# Editing a minibinder against the PI3K-RBD domain

The target was the PI3K-RBD domain of phosphatidylinositol 3-kinase 3 from Dictyostelium discoideum.

Target sequence: PEFFVIRVHLFKNQTKSLRCANNHTAFSLMTILSEKLKNTTPFDPTQYRFLITGINQYVDPNVPLLSVEYIVEKIKRKGEIDLTMVE

Starting binder sequence: HKLSKKEAAELLKRLADRVLKRKGITDVKAVKKASSDMMNAPSDSSIMAFMQELAKVITQKDFDAISDKVDRAANGGGKTLDEYLN

Predicted starting complex, target first:
Amino acid sequence: PEFFVIRVHLFKNQTKSLRCANNHTAFSLMTILSEKLKNTTPFDPTQYRFLITGINQYVDPNVPLLSVEYIVEKIKRKGEIDLTMVE
Amino acid sequence: HKLSKKEAAELLKRLADRVLKRKGITDVKAVKKASSDMMNAPSDSSIMAFMQELAKVITQKDFDAISDKVDRAANGGGKTLDEYLN
Repeated sequence: PEFFVIRVHLFKNQTKSLRCANNHTAFSLMTILSEKLKNTTPFDPTQYRFLITGINQYVDPNVPLLSVEYIVEKIKRKGEIDLTMVE
Repeated sequence: HKLSKKEAAELLKRLADRVLKRKGITDVKAVKKASSDMMNAPSDSSIMAFMQELAKVITQKDFDAISDKVDRAANGGGKTLDEYLN
């Protein structure tokens, strides 16, 4: 299956790049991010959502990122996919 | 120490080249083009474009190892380029 990369804007103006599978939901990606950061910046993934940076659109935690038209268009145009963690 | 965009691109390229060689991955035309574009104009955009192409040809484990190092370097991990490579 095809993969795509997102850039997540974290606390303290840090960023993290994640490789996403086509079937990853927003919550599954938040959980993966939480596991990657458990030793440096632990957080409860159930308390956060992704916001699409720049257009301020929330991503439903239960849907695949590829169900979001904005993200699909960014992939087609080989553009950058930026999400912000928000509580 | 934060690495500059040029240093981060070089770190990413070197780590990616090591994995591609170690795993014998030969279908790398798009990756090599993205690598060249990134090195000619290092930026957040070109780095991400390279990571997009790299993600298509290597395993999740290898991608995570590379991206974790590059992200740490970009976020002020305190090491020089040589320290990340060795």

Every structure and binding outcome described here was predicted by computation rather than measured.

## Design 1: Q60E, D71E

In the binder's fourth helix, Gln60 hydrogen-bonded to target Arg19, while Asp71 formed a salt bridge with target Lys16 and hydrogen-bonded to Ser17. Predicted binding was unchanged, so the starting design remained the running best. Glu60 traded Arg19 for a salt bridge with target Lys36, and Glu71 held Ser17 but lost the Lys16 bridge. Gains and losses may have cancelled.

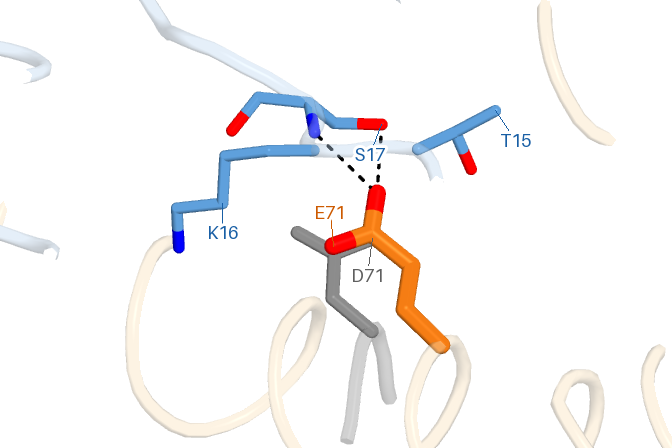
D71E beside target Thr15, Lys16 and Ser17, with the old side chain gray, the new one orange and target residues blue. Dashes in these pictures mark polar contacts in a single prediction; the text follows the consensus of the predictions, so the two can differ.

## Design 2: F63Y

Binder Phe63, in helix 4, rested against target Val5 and Arg19. Tyrosine reduced predicted binding, and the binder could not be placed reliably. Its added hydroxyl may have been costly to bury.

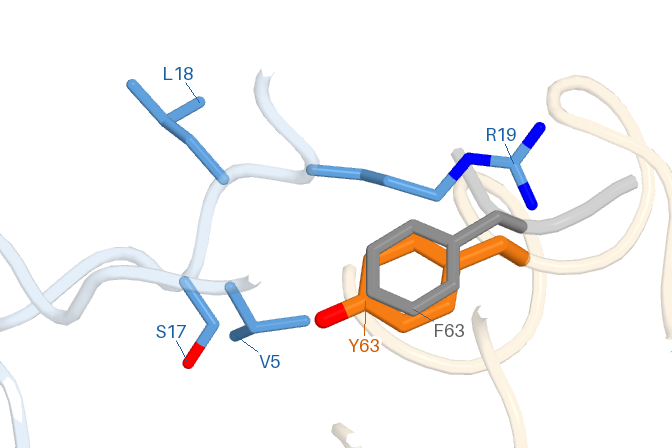
F63Y with target Val5, Ser17, Leu18 and Arg19.

## Design 3: D71Y

This edit replaced the binder aspartate that engaged target Lys16 and Ser17. Predicted binding was reduced, leaving the arrangement uncertain. A bulky, neutral ring probably could not reproduce the carboxylate's hydrogen bonds, which glutamate had preserved.

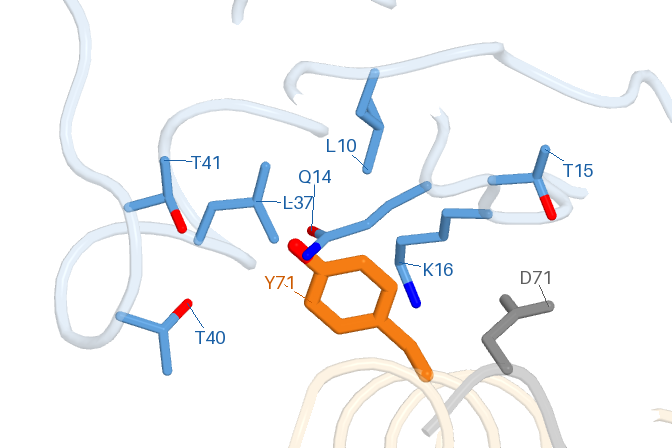
D71Y with target residues including Gln14, Thr15 and Lys16.

## Design 4: F63D

Aspartate replaced the binder ring lying against target Val5 and Arg19. The edit reduced predicted binding and gave no dependable model of the complex. Together with the tyrosine result, this suggested a preference for a fully nonpolar side chain, despite the nearby arginine.

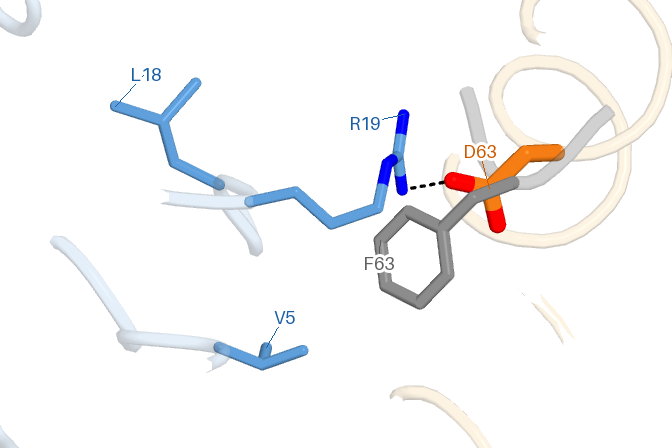
F63D near target Val5, Leu18 and Arg19.

## Design 5: E53W, T59V, D68W

On the binder, Glu53 in helix 3 had no lasting target contact, loop residue Thr59 grazed target Arg19, and Asp68 in helix 4 formed a salt bridge with target Lys16. Predicted binding improved slightly, and all three edits entered the running best. Trp53 remained without a steady partner, Val59 still grazed Arg19, and Trp68 only brushed Lys16. These contacts did not explain the gain.

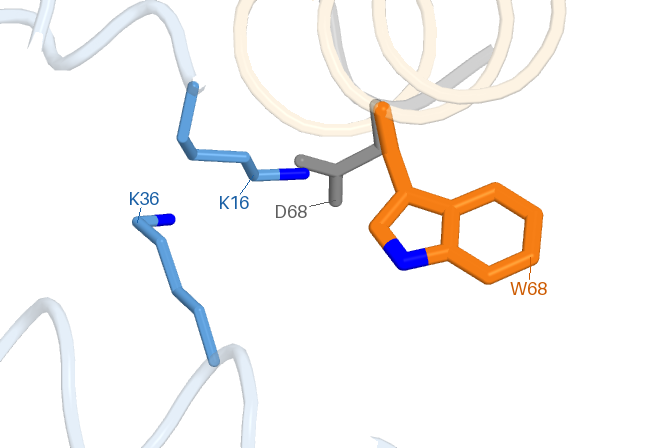
D68W with target Lys16 and Lys36.

## Design 6: W68Q

Binder Trp68 had only marginal contact with target Lys16. With glutamine, predicted binding was unchanged, and the edit was not kept. Gln68 touched Lys16 just as lightly, amid small contact shifts elsewhere, suggesting that the large ring contributed little.

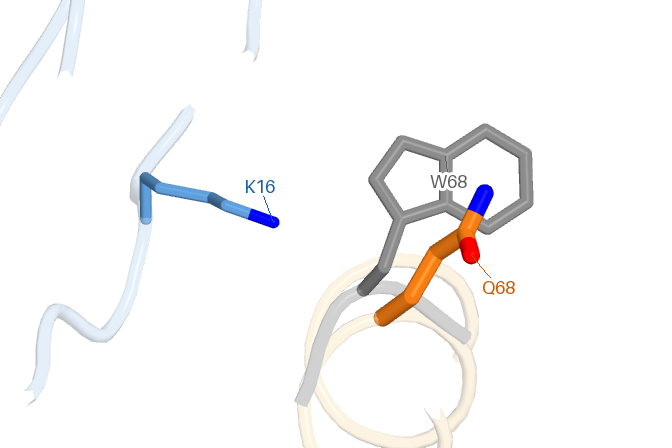
W68Q beside target Lys16.

## Design 7: Q52L, V59D

Binder Gln52, in helix 3, lay against target Val5 and hydrogen-bonded to its backbone, while binder Val59 skimmed target Arg19. Predicted binding was greatly reduced, with no trustworthy placement. Leucine's side chain cannot hydrogen-bond, a plausible cause, although the loop's new charge could also have mattered.

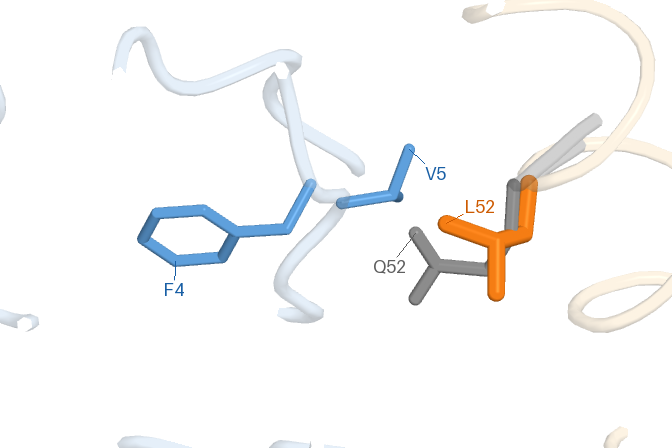
Q52L with target Phe4 and Val5.

## Design 8: A55M, Q60W, N75Q

Binder Ala55 (helix 3) and Gln60 both contacted target Arg19. Binder Asn75 (helix 4) touched target Gln14 and hydrogen-bonded to the Thr15 backbone. Together the edits reduced predicted binding, and the new contacts were uncertain. Each enlarged a side chain, so crowding was possible, but none could be singled out.

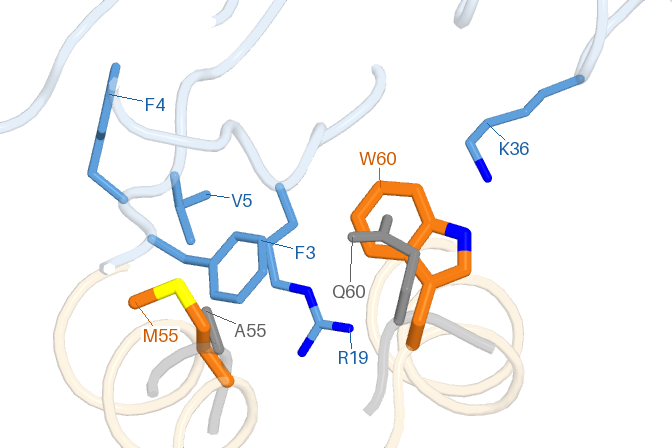
A55M and Q60W with target Phe3, Phe4, Val5, Arg19 and Lys36.

## Design 9: S45H

Binder Ser45, in helix 3, hydrogen-bonded to target Glu80 through both backbone and side chain. Histidine left predicted binding unchanged, so serine stayed. His45 kept only a side-chain bond to Glu80, suggesting that either polar residue could serve.

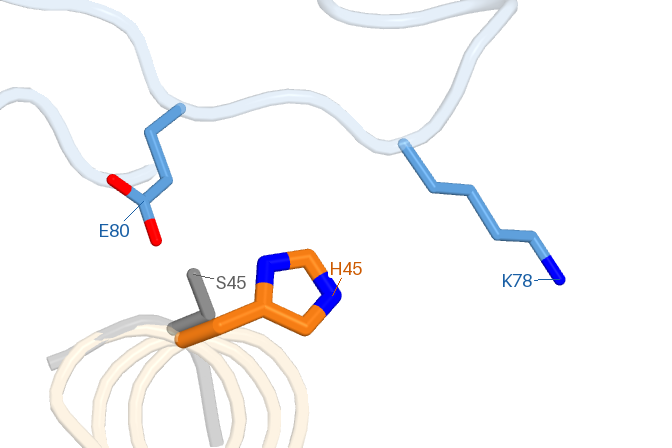
S45H near target Lys78 and Glu80.

## Design 10: Q60Y

Binder Gln60 lay along target Arg19 and hydrogen-bonded to it. Tyrosine brought a large reduction in predicted binding, and no convincing complex emerged. Since glutamate had been tolerated in Design 1 without the Arg19 contact, the rigid ring's bulk seemed a likelier cause than the lost bond alone.

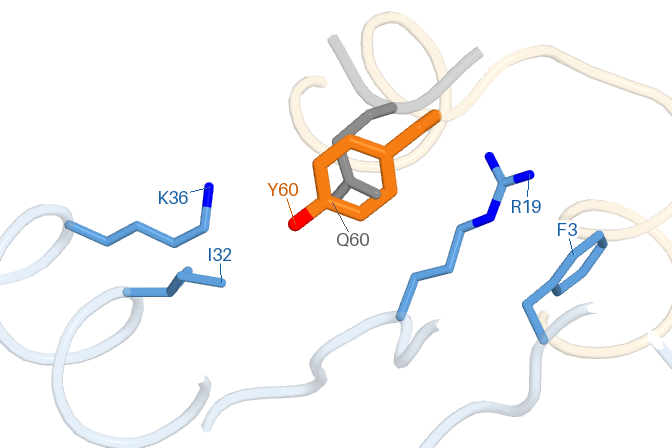
Q60Y with target Phe3, Arg19, Ile32 and Lys36.

## Design 11: D44Y, W68E

Binder Asp44, in helix 3, lightly touched target Arg7 and Glu80, as binder Trp68 did target Lys16. Predicted binding was reduced, and the binder's position became uncertain. Position 68 had accepted varied side chains, which pointed tentatively to Tyr44, though neither edit was tested alone.

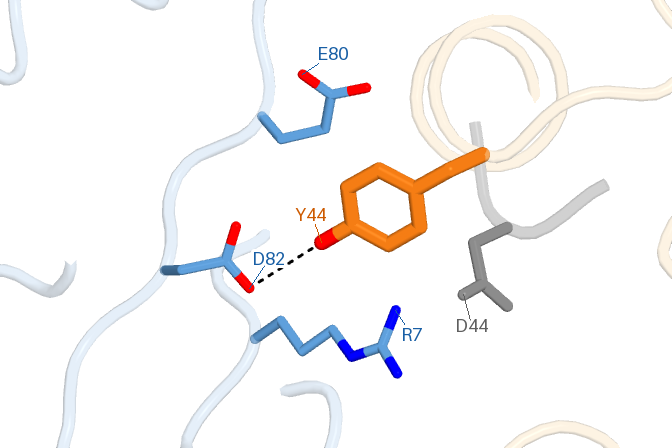
D44Y with target Arg7, Glu80 and Asp82.

## Design 12: R72L

Binder Arg72, in helix 4, had no persistent partner on the target. Predicted binding was unchanged, and the running best kept arginine. Leucine found no partner either, consistent with a position outside the interface.

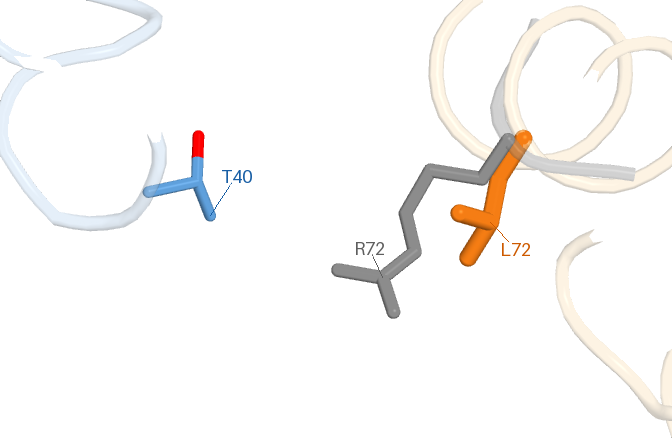
R72L with target Thr40.

## Design 13: Q60E, D71V

Binder Gln60 engaged target Arg19, while binder Asp71 lay against target Lys16 and hydrogen-bonded to Ser17. This pair greatly reduced predicted binding and yielded no reliable pose. Q60E had been tolerated alongside D71E, so valine's inability to hydrogen-bond through its side chain was the likelier problem.

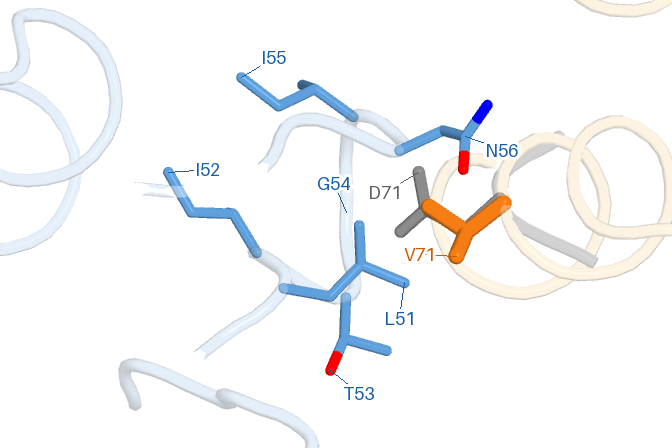
D71V, with the old binder laid onto the new pose, beside target Leu51 through Asn56.

## Design 14: M48W, V59W, W68Q

Binder Met48, in helix 3, nestled against target Val5 and Arg7. Binder Val59 and Trp68 just reached target Arg19 and Lys16, respectively. Predicted binding was reduced, without a clear bound arrangement. W68Q alone had been neutral, so one or both new tryptophans were probably too bulky.

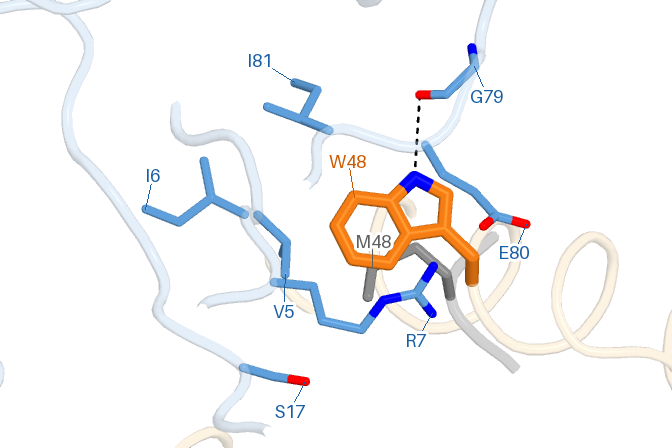
M48W among target residues including Val5, Arg7, Ser17 and Glu80.

## Design 15: V59T, W68D

These edits restored the binder's starting residues at positions in faint contact with target Arg19 and Lys16. A slight improvement in predicted binding made this the running best. Thr59 still only grazed Arg19, but Asp68 regained the Lys16 salt bridge, a plausible source of the gain. Only E53W now differed from the start, implying that it helped, for reasons its contacts did not reveal.

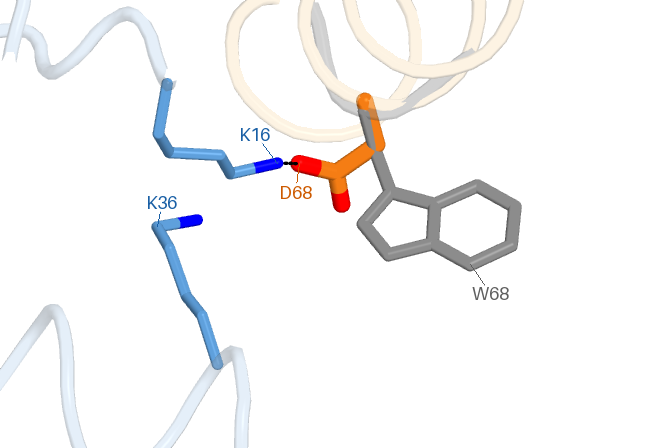
W68D with target Lys16 and Lys36.

## Design 16: D44N, N75H

Binder Asp44 brushed target Arg7 and Glu80, and binder Asn75 met target Gln14 and the Thr15 backbone. The edits reduced predicted binding and left the contacts unresolved. Removing the charge at 44 or disturbing the hydrogen bond at 75 could have been responsible.

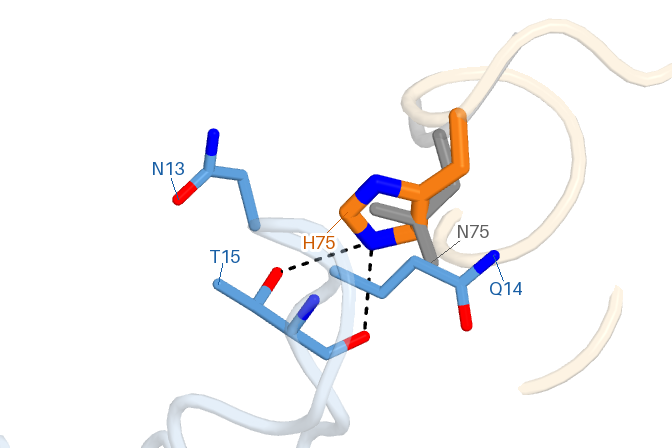
N75H beside target Asn13, Gln14 and Thr15.

## Design 17: M51F

Binder Met51, in helix 3, sat against target Ser17. Predicted binding improved, and M51F joined the running best. Phe51 touched the same residue, so no new partner explained the gain; its stiffer ring may have filled the space better.

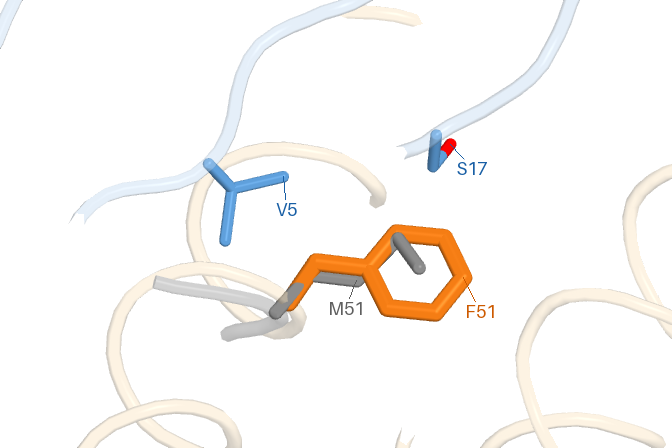
M51F with target Val5 and Ser17.

## Design 18: A41N, K56E

Neither binder Ala41, in a loop, nor Lys56, in helix 3, contacted the target consistently. Predicted binding was improved, and both edits were kept. Asn41 gained no steady contact, whereas Glu56 settled against target Pro1 and Phe3 and hydrogen-bonded to the Glu2 and Phe3 backbone. Binder Gln52 switched its hydrogen bond from target Val5 to the Gly79 backbone, and binder Asp71 lost its salt bridge with target Lys16. Carboxylates suit exposed backbone NH groups, making Glu56 a plausible contributor, though it was not tested alone.

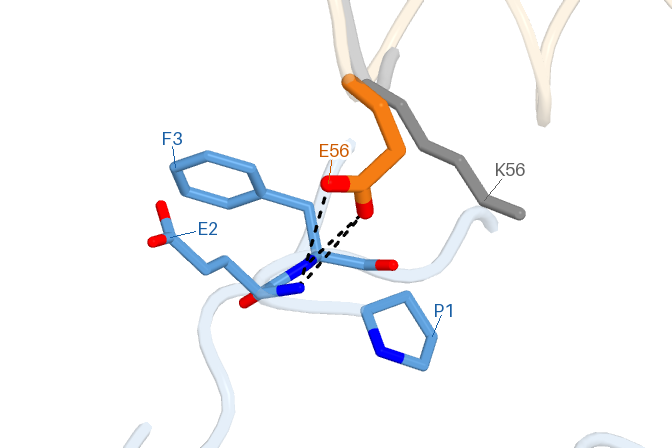
K56E beside target Pro1, Glu2 and Phe3.

## The final design and what the target favors

Design 18 was the overall best, carrying A41N, M51F, E53W and K56E. Its predicted binding was greatly improved over the start, with a moderately confident interface.

Final binder sequence: HKLSKKEAAELLKRLADRVLKRKGITDVKAVKKASSDMMNNPSDSSIMAFFQWLAEVITQKDFDAISDKVDRAANGGGKTLDEYLN

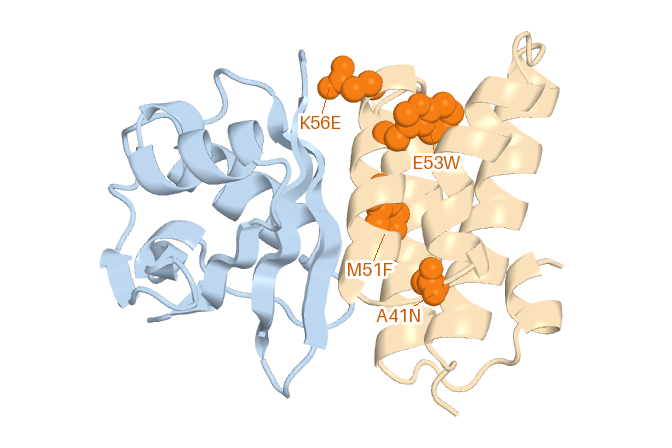
The final complex, with the target pale blue, the binder pale orange and side chains that differ from the start as orange spheres.

The predictions favored helices 3 and 4 lying against the target's strands, with nonpolar binder Met48 and Phe63 on target Val5. They also favored binder Phe51, although its Ser17 contact did not persist in the final model, and slightly favored Trp53.

Around this center, they favored acidic binder side chains: Glu56 at the start of the target chain, Asp64 and Asp68 facing target Lys36 and Lys16, and a carboxylate at 71 for target Ser17. Neutral polar binder residues supplied further hydrogen bonds to the target: Ser45 to Glu80, Gln52 to Gly79, Gln60 to Arg19 and Asn75 to Thr15. The binder backbone at Ala55 and Ile58 also held Arg19.

The predictions disfavored tyrosine at binder positions 60, 63 and 71, and aspartate at 63. Less directly, combined edits argued against added bulk at 48 and 55, nonpolar side chains at 52 and 71, and replacing Asp44 or Asn75.